A Helical Minibinder on the Tryptophan Face of Bacillus Sigma-70

A tryptophan, flanked by phenylalanine and histidine, marks the binding site on this RNA polymerase sigma-70 subunit from Bacillus. Acidic and basic side chains surround the aromatic patch, so a binder here must satisfy both grease and charge. The structures and the binding effects alike are computed, by scoring modelled interfaces; nothing is measured.

Target, RNA polymerase subunit sigma-70: MIFNSEEDLIIAMKKHDQDALKEVIDQYGKLILYIIHKSLSTPIEKQYVDDCYNDVFTVIWFHIDQFDTEKGNLKSWMIGITKLKALEYKKKVYKENTIDKDVEIDTSVHDRYEIEQEEEIMEIVQDLNKKDRYIFLKRYIDGYSIDDIAKELKVTVDYIYNRISRGKKKIQKLWKGSV

Starting binder, a 73-residue minibinder: MLLREALDYAKTLTPEQREKIREKGEEALGVPLSELAEELREEFGGDEELVSVAMSQIKIMFPEEWKERWLRQ

Backbone model:
């Protein structure tokens, strides 16, 4: 092993060292694949599991400079990216398999999960109040940008950032337990 | 092909293959990914595993240049 600590691994990732990418995949690949499989659960969705997996690590590779250790650890950051990418693929599958594509999309982006998936997510966010839960689900499950959420709720971007920051502390404990 | 598998495969590339992949990646900054894949197939005689490895290496070699276009596919 050429990486003696998670800190050294993160530094090497930020320098775009390919051996660091291999090590991140070796340490976290099974966890990430497990999360993807739980999210992309229908037979049609399963066809995209490998693509989603590759996209997750590509996003991590491209955006590791944005990783902020004050906002969480590497594992939690990667889990968040994984859930966002899996949601993007669920939306893609829904859009490609809907007879009247975007014509029928009033609120369709908000809740495309199977009931089982929705209940699992609600357990994770149940300690957030109703408004913060909505914001978190919109951001991390439905894939809306912070700007779009702020526009929809008629609040500032700073307001959304603050609510997400507070909610992340409550959720990090639950997401670590999902490993 | 999973990315981890492609990274392992990339260890077997000759220096000449790696340089050709790098050259193709630089030439293709602005070319659709499907078109780049076809160019790589022609270059590597239809070896689909090598093409897949080459595509993975190009995004790894040029992260800043490919970031937005790769993620928008």
């Amino acid at each position: 092993m050429i990486f003696n600590s998670e800190e050294d691994l993160i530094i090497a990732m930020k320098k775009h060292d390919q051996d660091a990418l291999k090590e991140v995949i070796d340490q976290y690949g099974k966890l990430i694949l497990y999360i993807i499989h739980k999210s992309l659960s229908t037979p049609i969705e399963k066809q995209y599991v490998d693509d989603c997996y590759n996209d997750v690590f590509t996003v991590i590779w491209f955006h590791i400079d944005q990783f902020d250790t004050e906002k969480g650890n590497l594992k939690s950051w990667m889990i968040g990216i994984t859930k966002l990418k899996a949601l993007e693929y669920k939306k893609k599958v829904y859009k490609e398999n809907t007879i009247d594509k975007d014509v029928e999309i009033d609120t369709s982006v908000h809740d495309r999960y199977e009931i089982e998936q929705e209940e699992e997510i609600m357990e994770i966010v149940q300690d957030l109040n109703k408004k913060d839960r909505y914001i978190f689900l919109k951001r991390y499950i439905d894939g809306y940008s912070i700007d779009d959420i702020a526009k929809e709720l008629k609040v500032t971007v700073d307001y959304i950032y603050n609510r997400i920051s507070r909610g992340k502390k409550k959720i990090q404990k639950l997401w670590k337990g999902s490993v | 092909m999973l990315l981890r598998e492609a990274l392992d495969y990339a260890k077997t590339l000759t220096p000449e293959q790696r340089e050709k992949i790098r050259e193709k990646g630089e030439e293709a900054l602005g070319v659709p990914l499907s078109e780049l894949a076809e160019e790589l197939r022609e270059e590597f005689g239809g070896d689909e595993e090598l093409v897949s490895v080459a595509m993975s290496q190009i995004k790894i070699m040029f992260p800043e240049e490919w970031k937005e276009r790769w993620l928008r596919q």

The tryptophan is the target's Trp61, beside its Phe62 and His63. The starting binder is the first lead, and each variant is compared with the current lead.

1. The binder is altered by Gln57Val + Lys67Glu. Its predicted grip on the target is thereby greatly loosened, and the lead stands. In the lead, Gln57 on helix 4 hydrogen-bonds to the target's Gln18, while Lys67 on helix 5 bonds to the backbone of Phe62 and lies against Phe62 and His63. The variant's model is too uncertain to show what replaces these contacts. Valine's side chain cannot hydrogen-bond, and glutamate reverses a charge near the target's Asp65; either may contribute.

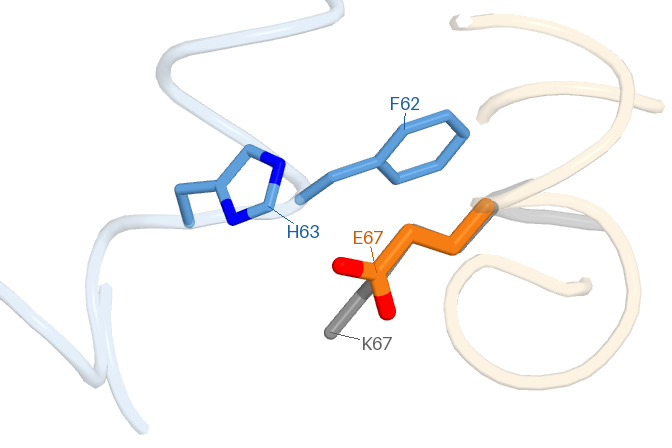
Lys67Glu in close-up, with the old side chain gray, the new one orange and the target's Phe62 and His63 blue. Each close-up shows one of several predicted models, with close polar atoms joined by dashes; the description keeps to bonds found in a majority of the models.

2. Bearing the Leu2Ile + Leu7Gln substitutions, the binder is predicted to bind the target far less strongly, so the lead is retained. Leu2, in the N-terminal loop, rests on the target's Asp50 and Tyr53; Leu7, on helix 1, covers Leu21 and Lys22. No trustworthy pose emerges for the variant. Polar glutamine probably suits the greasy Leu21 poorly, though the pair leaves each mutation's share unknown.

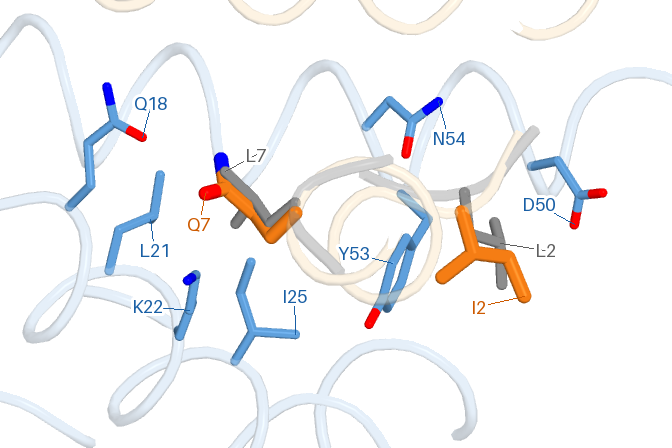
Leu2Ile and Leu7Gln, laid onto the earlier design's pose, near the target's Leu21, Lys22, Asp50 and Tyr53.

3. What Arg4Leu + Gln57Ser produces, where the target is concerned, is weaker predicted binding, and the lead is unchanged. Arg4 on helix 1 forms a salt bridge with the target's Asp26 and lies along Lys22 and Ile25; Gln57 again holds Gln18. The new contacts cannot be modelled with confidence. Leucine carries no charge to pair with Asp26, a likely cost, but the shorter Ser57 may matter too.

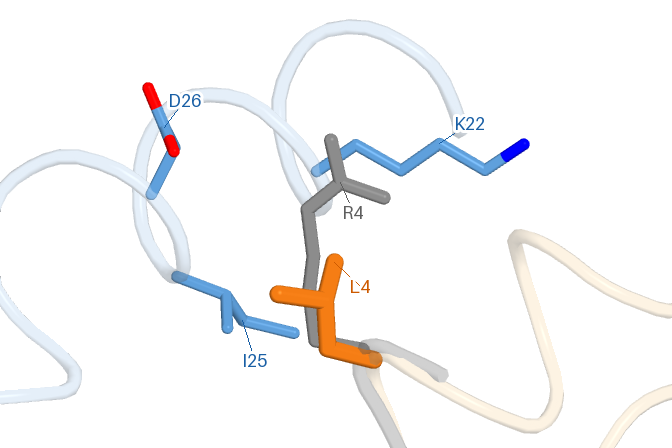
Arg4Leu beside the target's Lys22, Ile25 and Asp26.

4. The predicted binding outcome for Gln57Glu + Ile60Thr, with the current lead as the point of comparison, is a large loss; the lead stays. Ile60 on helix 4 nestles among the target's Gln18, Leu21 and Trp61, next to the bond from Gln57 to Gln18. The variant's pose is unreliable. Threonine offers less hydrophobic surface to Leu21 and Trp61, which plausibly hurts, but the new charge at position 57 cannot be ruled out.

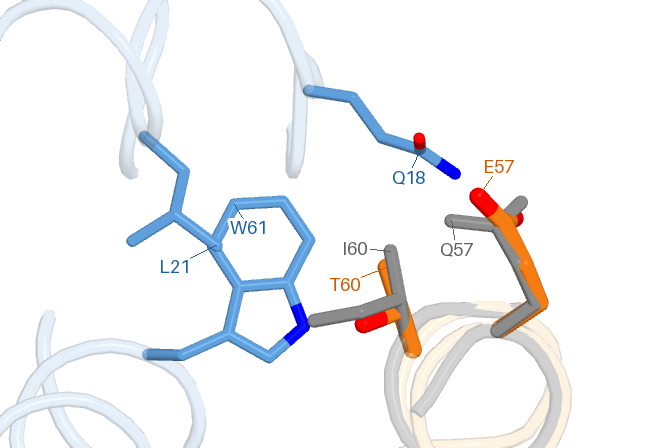
Gln57Glu and Ile60Thr, laid onto the earlier design's pose, near the target's Gln18, Leu21 and Trp61.

5. Predicted affinity of the binder for the target following Met1Leu + Ile60Val, with the current lead as reference, is about maintained, and the mutations are not carried forward. Residue 1 keeps its backbone hydrogen bond to the target's Asn54. Val60 still meets Gln18 and Trp61 and gains a backbone bond to Trp61, but no longer reaches Leu21. Lys11 and Lys67 also give up contacts with Lys22 and His63. The smaller valine stays hydrophobic, so gains and losses may roughly cancel.

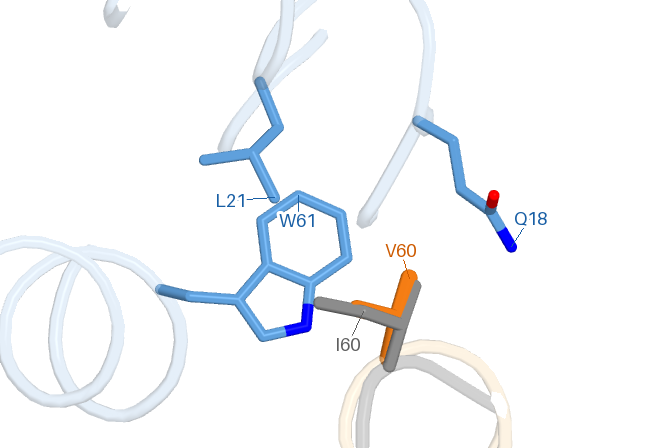
Ile60Val against the target's Gln18, Leu21 and Trp61.

6. Computationally, the binder carrying Tyr9Lys + Lys67Arg binds about as well as the current lead, which remains in place. Position 9, on helix 1, has no steady target contact before or after. Arg67 preserves the bond to the Phe62 backbone and the contacts with Phe62 and His63, and adds a salt bridge to the target's Asp65. Lys11 meanwhile leaves Lys22. The added charge pairing brings no clear predicted benefit.

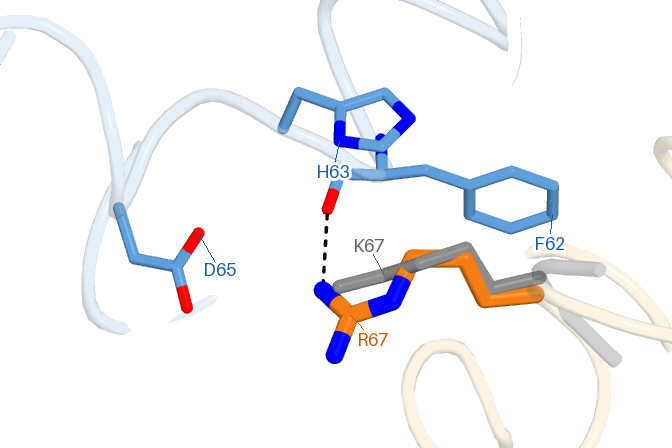
Lys67Arg near the target's Phe62, His63 and Asp65.

7. The binder is altered by Ile60Leu alone. Its predicted grip on the target is thereby greatly tightened, and this variant becomes the current lead. Leu60 touches the same Gln18, Leu21 and Trp61 as isoleucine did, and adds a backbone hydrogen bond to Trp61. Nearby, Leu7 now reaches Gln18, and Lys11 exchanges its contact with like-charged Lys22 for a salt bridge to the target's Asp19. Because the valine variant also has the Trp61 bond, that bond alone seems an insufficient explanation; the better charge pairing at Lys11 may help.

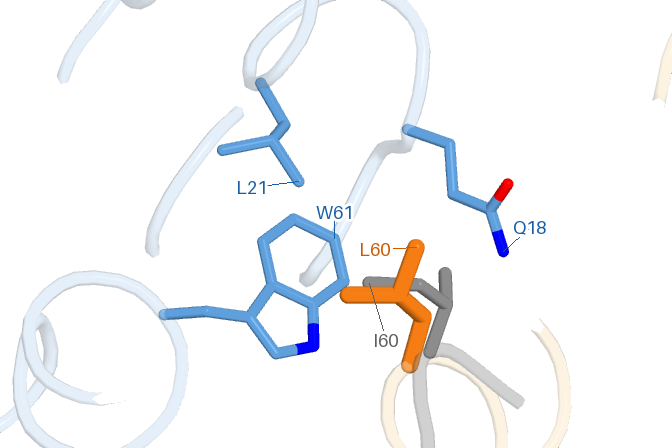
Ile60Leu against the target's Gln18, Leu21 and Trp61.

8. Bearing the Leu7Phe substitution, the binder is predicted to bind the target far less strongly, and the lead holds. Leu7 contacts Gln18, Leu21 and Lys22; Phe7 keeps the latter two and gains Ile25, but loses Gln18. Around it, the salt bridges from Asp8 to Lys22 and from Lys11 to Asp19 disappear, as does the bond from Gln57 to Gln18. The bulkier aromatic ring probably disturbs its neighbours.

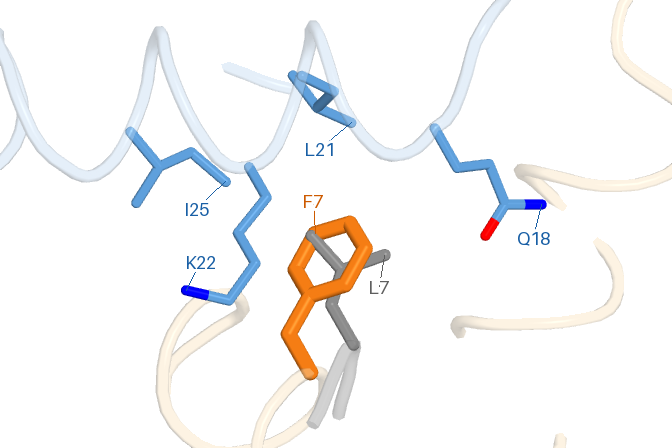
Leu7Phe near the target's Gln18, Leu21, Lys22 and Ile25.

9. What Arg4Ala + Lys59Arg produces, where the target is concerned, is weaker predicted binding, so neither mutation is kept. Ala4 loses the salt bridge to Asp26 and only grazes Lys22 and Ile25. On helix 4, Arg59 trades Lys59's hydrogen bond to the target's Thr58 for a salt bridge to Asp55, still resting on Thr58. Lys67 also loses its bond to the Phe62 backbone. Alanine's small, uncharged side chain is a likely cause, though not an isolated one.

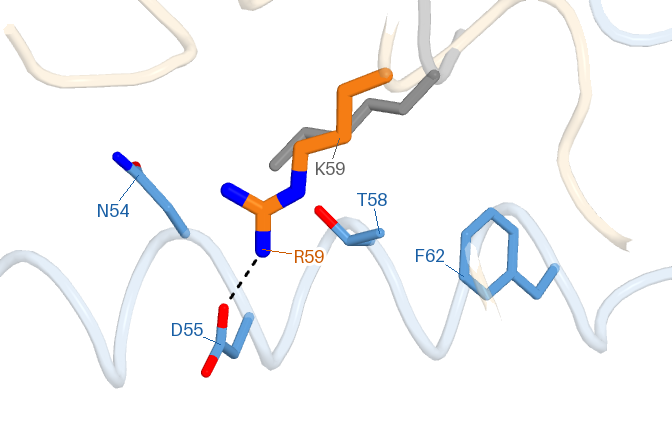
Lys59Arg near the target's Asp55 and Thr58.

10. The predicted binding outcome for Leu71Tyr, with the current lead as the point of comparison, is roughly a wash, and the lead does not change. Leu71, near the end of helix 5, lies against the target's Phe62. Tyr71 gives up that contact and hydrogen-bonds to His63 instead. A polar contact appears to compensate for a hydrophobic one here.

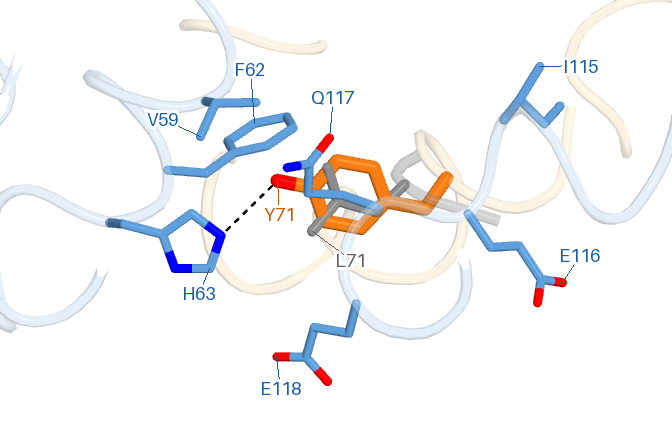
Leu71Tyr near the target's Phe62 and His63, with the old binder laid onto the new pose.

11. Predicted affinity of the binder for the target following Leu3Gln, with the current lead as reference, decreases, and the lead stands. On helix 1, Gln3 still lies against Ile25 and keeps the hydrogen bond to Asn54, which comes from the binder's backbone. Elsewhere Lys59 gains Phe62 while Lys67 loses His63. The contacts scarcely change, so the likeliest cost is a polar side chain set against greasy Ile25.

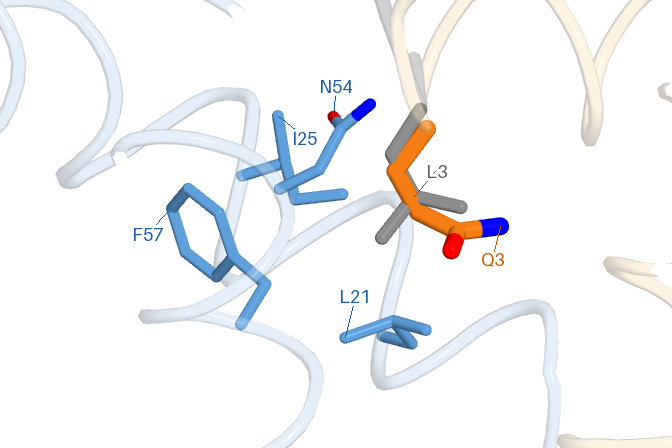
Leu3Gln near the target's Ile25 and Asn54.

12. Computationally, the binder carrying Leu60Asn + Trp66Ile binds far less well than the current lead, which is kept. Leu60 holds Gln18, Leu21 and Trp61, whereas Trp66 on helix 5 merely brushes Phe62. The variant yields no dependable pose. Polar asparagine is poorly suited to Leu21 and Trp61, a probable but unisolated cause.

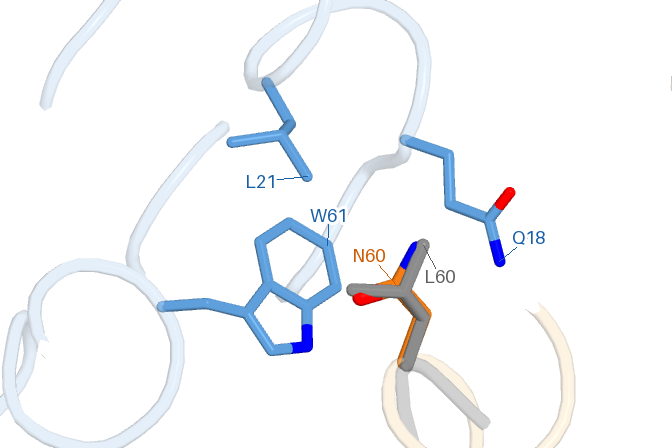
Leu60Asn, laid onto the earlier design's pose, near the target's Gln18, Leu21 and Trp61.

13. The binder is altered by Met1Asp + Leu7Ile. Its predicted grip on the target is thereby greatly loosened, and the lead persists. Met1 bonds to Asn54 through its backbone; Leu7 covers Gln18, Leu21 and Lys22. The new interface is not modelled reliably, so the contacts cannot say whether the added charge at position 1 or the reshaped side chain at position 7 is to blame.

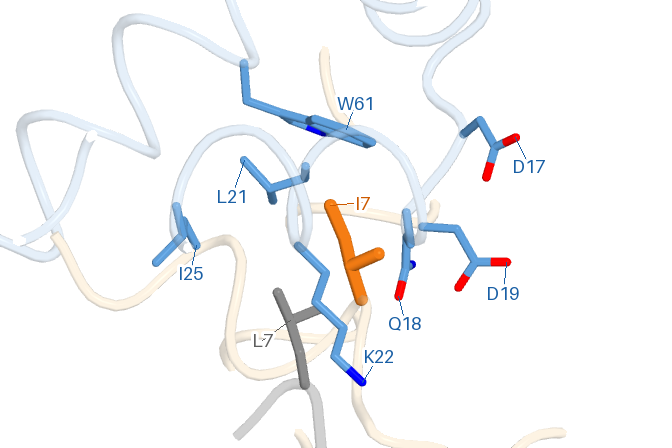
Leu7Ile, laid onto the earlier design's pose, near the target's Gln18, Leu21 and Lys22.

14. Bearing the Met61Gln + Arg69Ala substitutions, the binder is predicted to bind the target more strongly, and it becomes the current lead. Residue 61, on helix 4, makes only slight contact with the target's Gln18 before and after; residue 69, on helix 5, has no steady contact either way. Lys67 even loses His63. The contacts do not explain this gain, nor can it be assigned to either mutation.

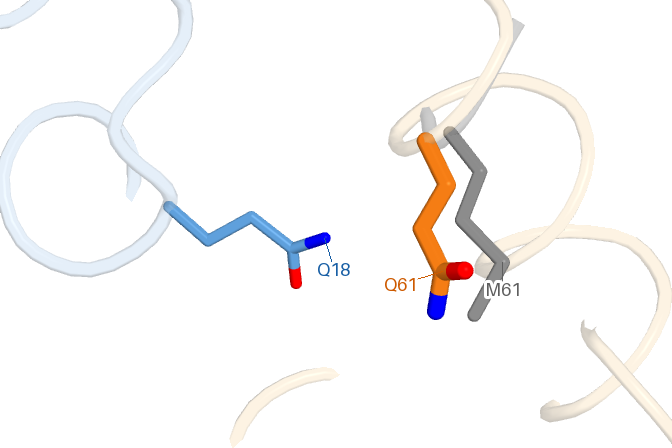
Met61Gln beside the target's Gln18.

15. What Glu39Gln produces, where the target is concerned, is weaker predicted binding, and the lead is unchanged. Residue 39, on helix 3, has no steady target contact as glutamate or as glutamine. The mutation removes a negative charge, but the contacts offer no reason for the loss.

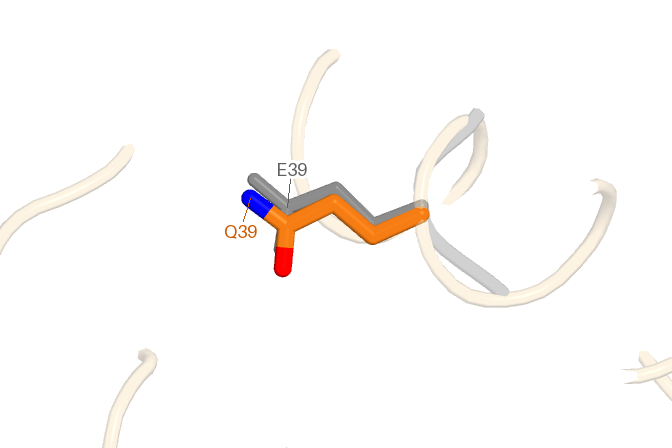
Glu39Gln, with the old binder laid onto the new pose and no target residue close enough to draw.

The best design overall is the lead from variant 14, which carries Ile60Leu, Met61Gln and Arg69Ala and is predicted to bind far more strongly than the starting binder.

Final binder: MLLREALDYAKTLTPEQREKIREKGEEALGVPLSELAEELREEFGGDEELVSVAMSQIKLQFPEEWKEAWLRQ

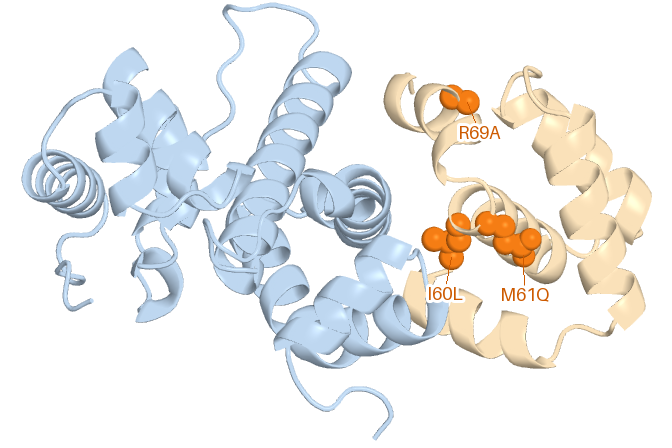
The whole final complex, target pale blue and binder pale orange, with the side chains that differ from the start as orange spheres.

What this target wants, so far as the predictions favor it, is a hydrophobic core framed by matched charges. Binder position 60 matters most clearly: leucine suits Gln18, Leu21 and Trp61, valine is tolerated in a pair, and pairs containing threonine or asparagine fare badly. Position 7 favors leucine; phenylalanine alone is costly, and glutamine and isoleucine appear only in losing pairs. Position 3 also prefers leucine to glutamine.

Around this core, arginine at position 4 faces Asp26, and lysine at position 11 can pair with Asp19, though position 11 is never mutated. Glutamine at position 57 reaches Gln18, and every pair that replaces it loses. Position 67 accepts lysine or arginine beside Phe62, while glutamate there belongs to a failed pair. Position 71 takes leucine or tyrosine. The predictions therefore advise against polar side chains at positions 3 and 60, extra bulk at position 7, and, more tentatively, loss of the positive charge at positions 4 and 67. Residues away from the interface deserve caution too, since Glu39Gln weakens predicted binding without touching the target.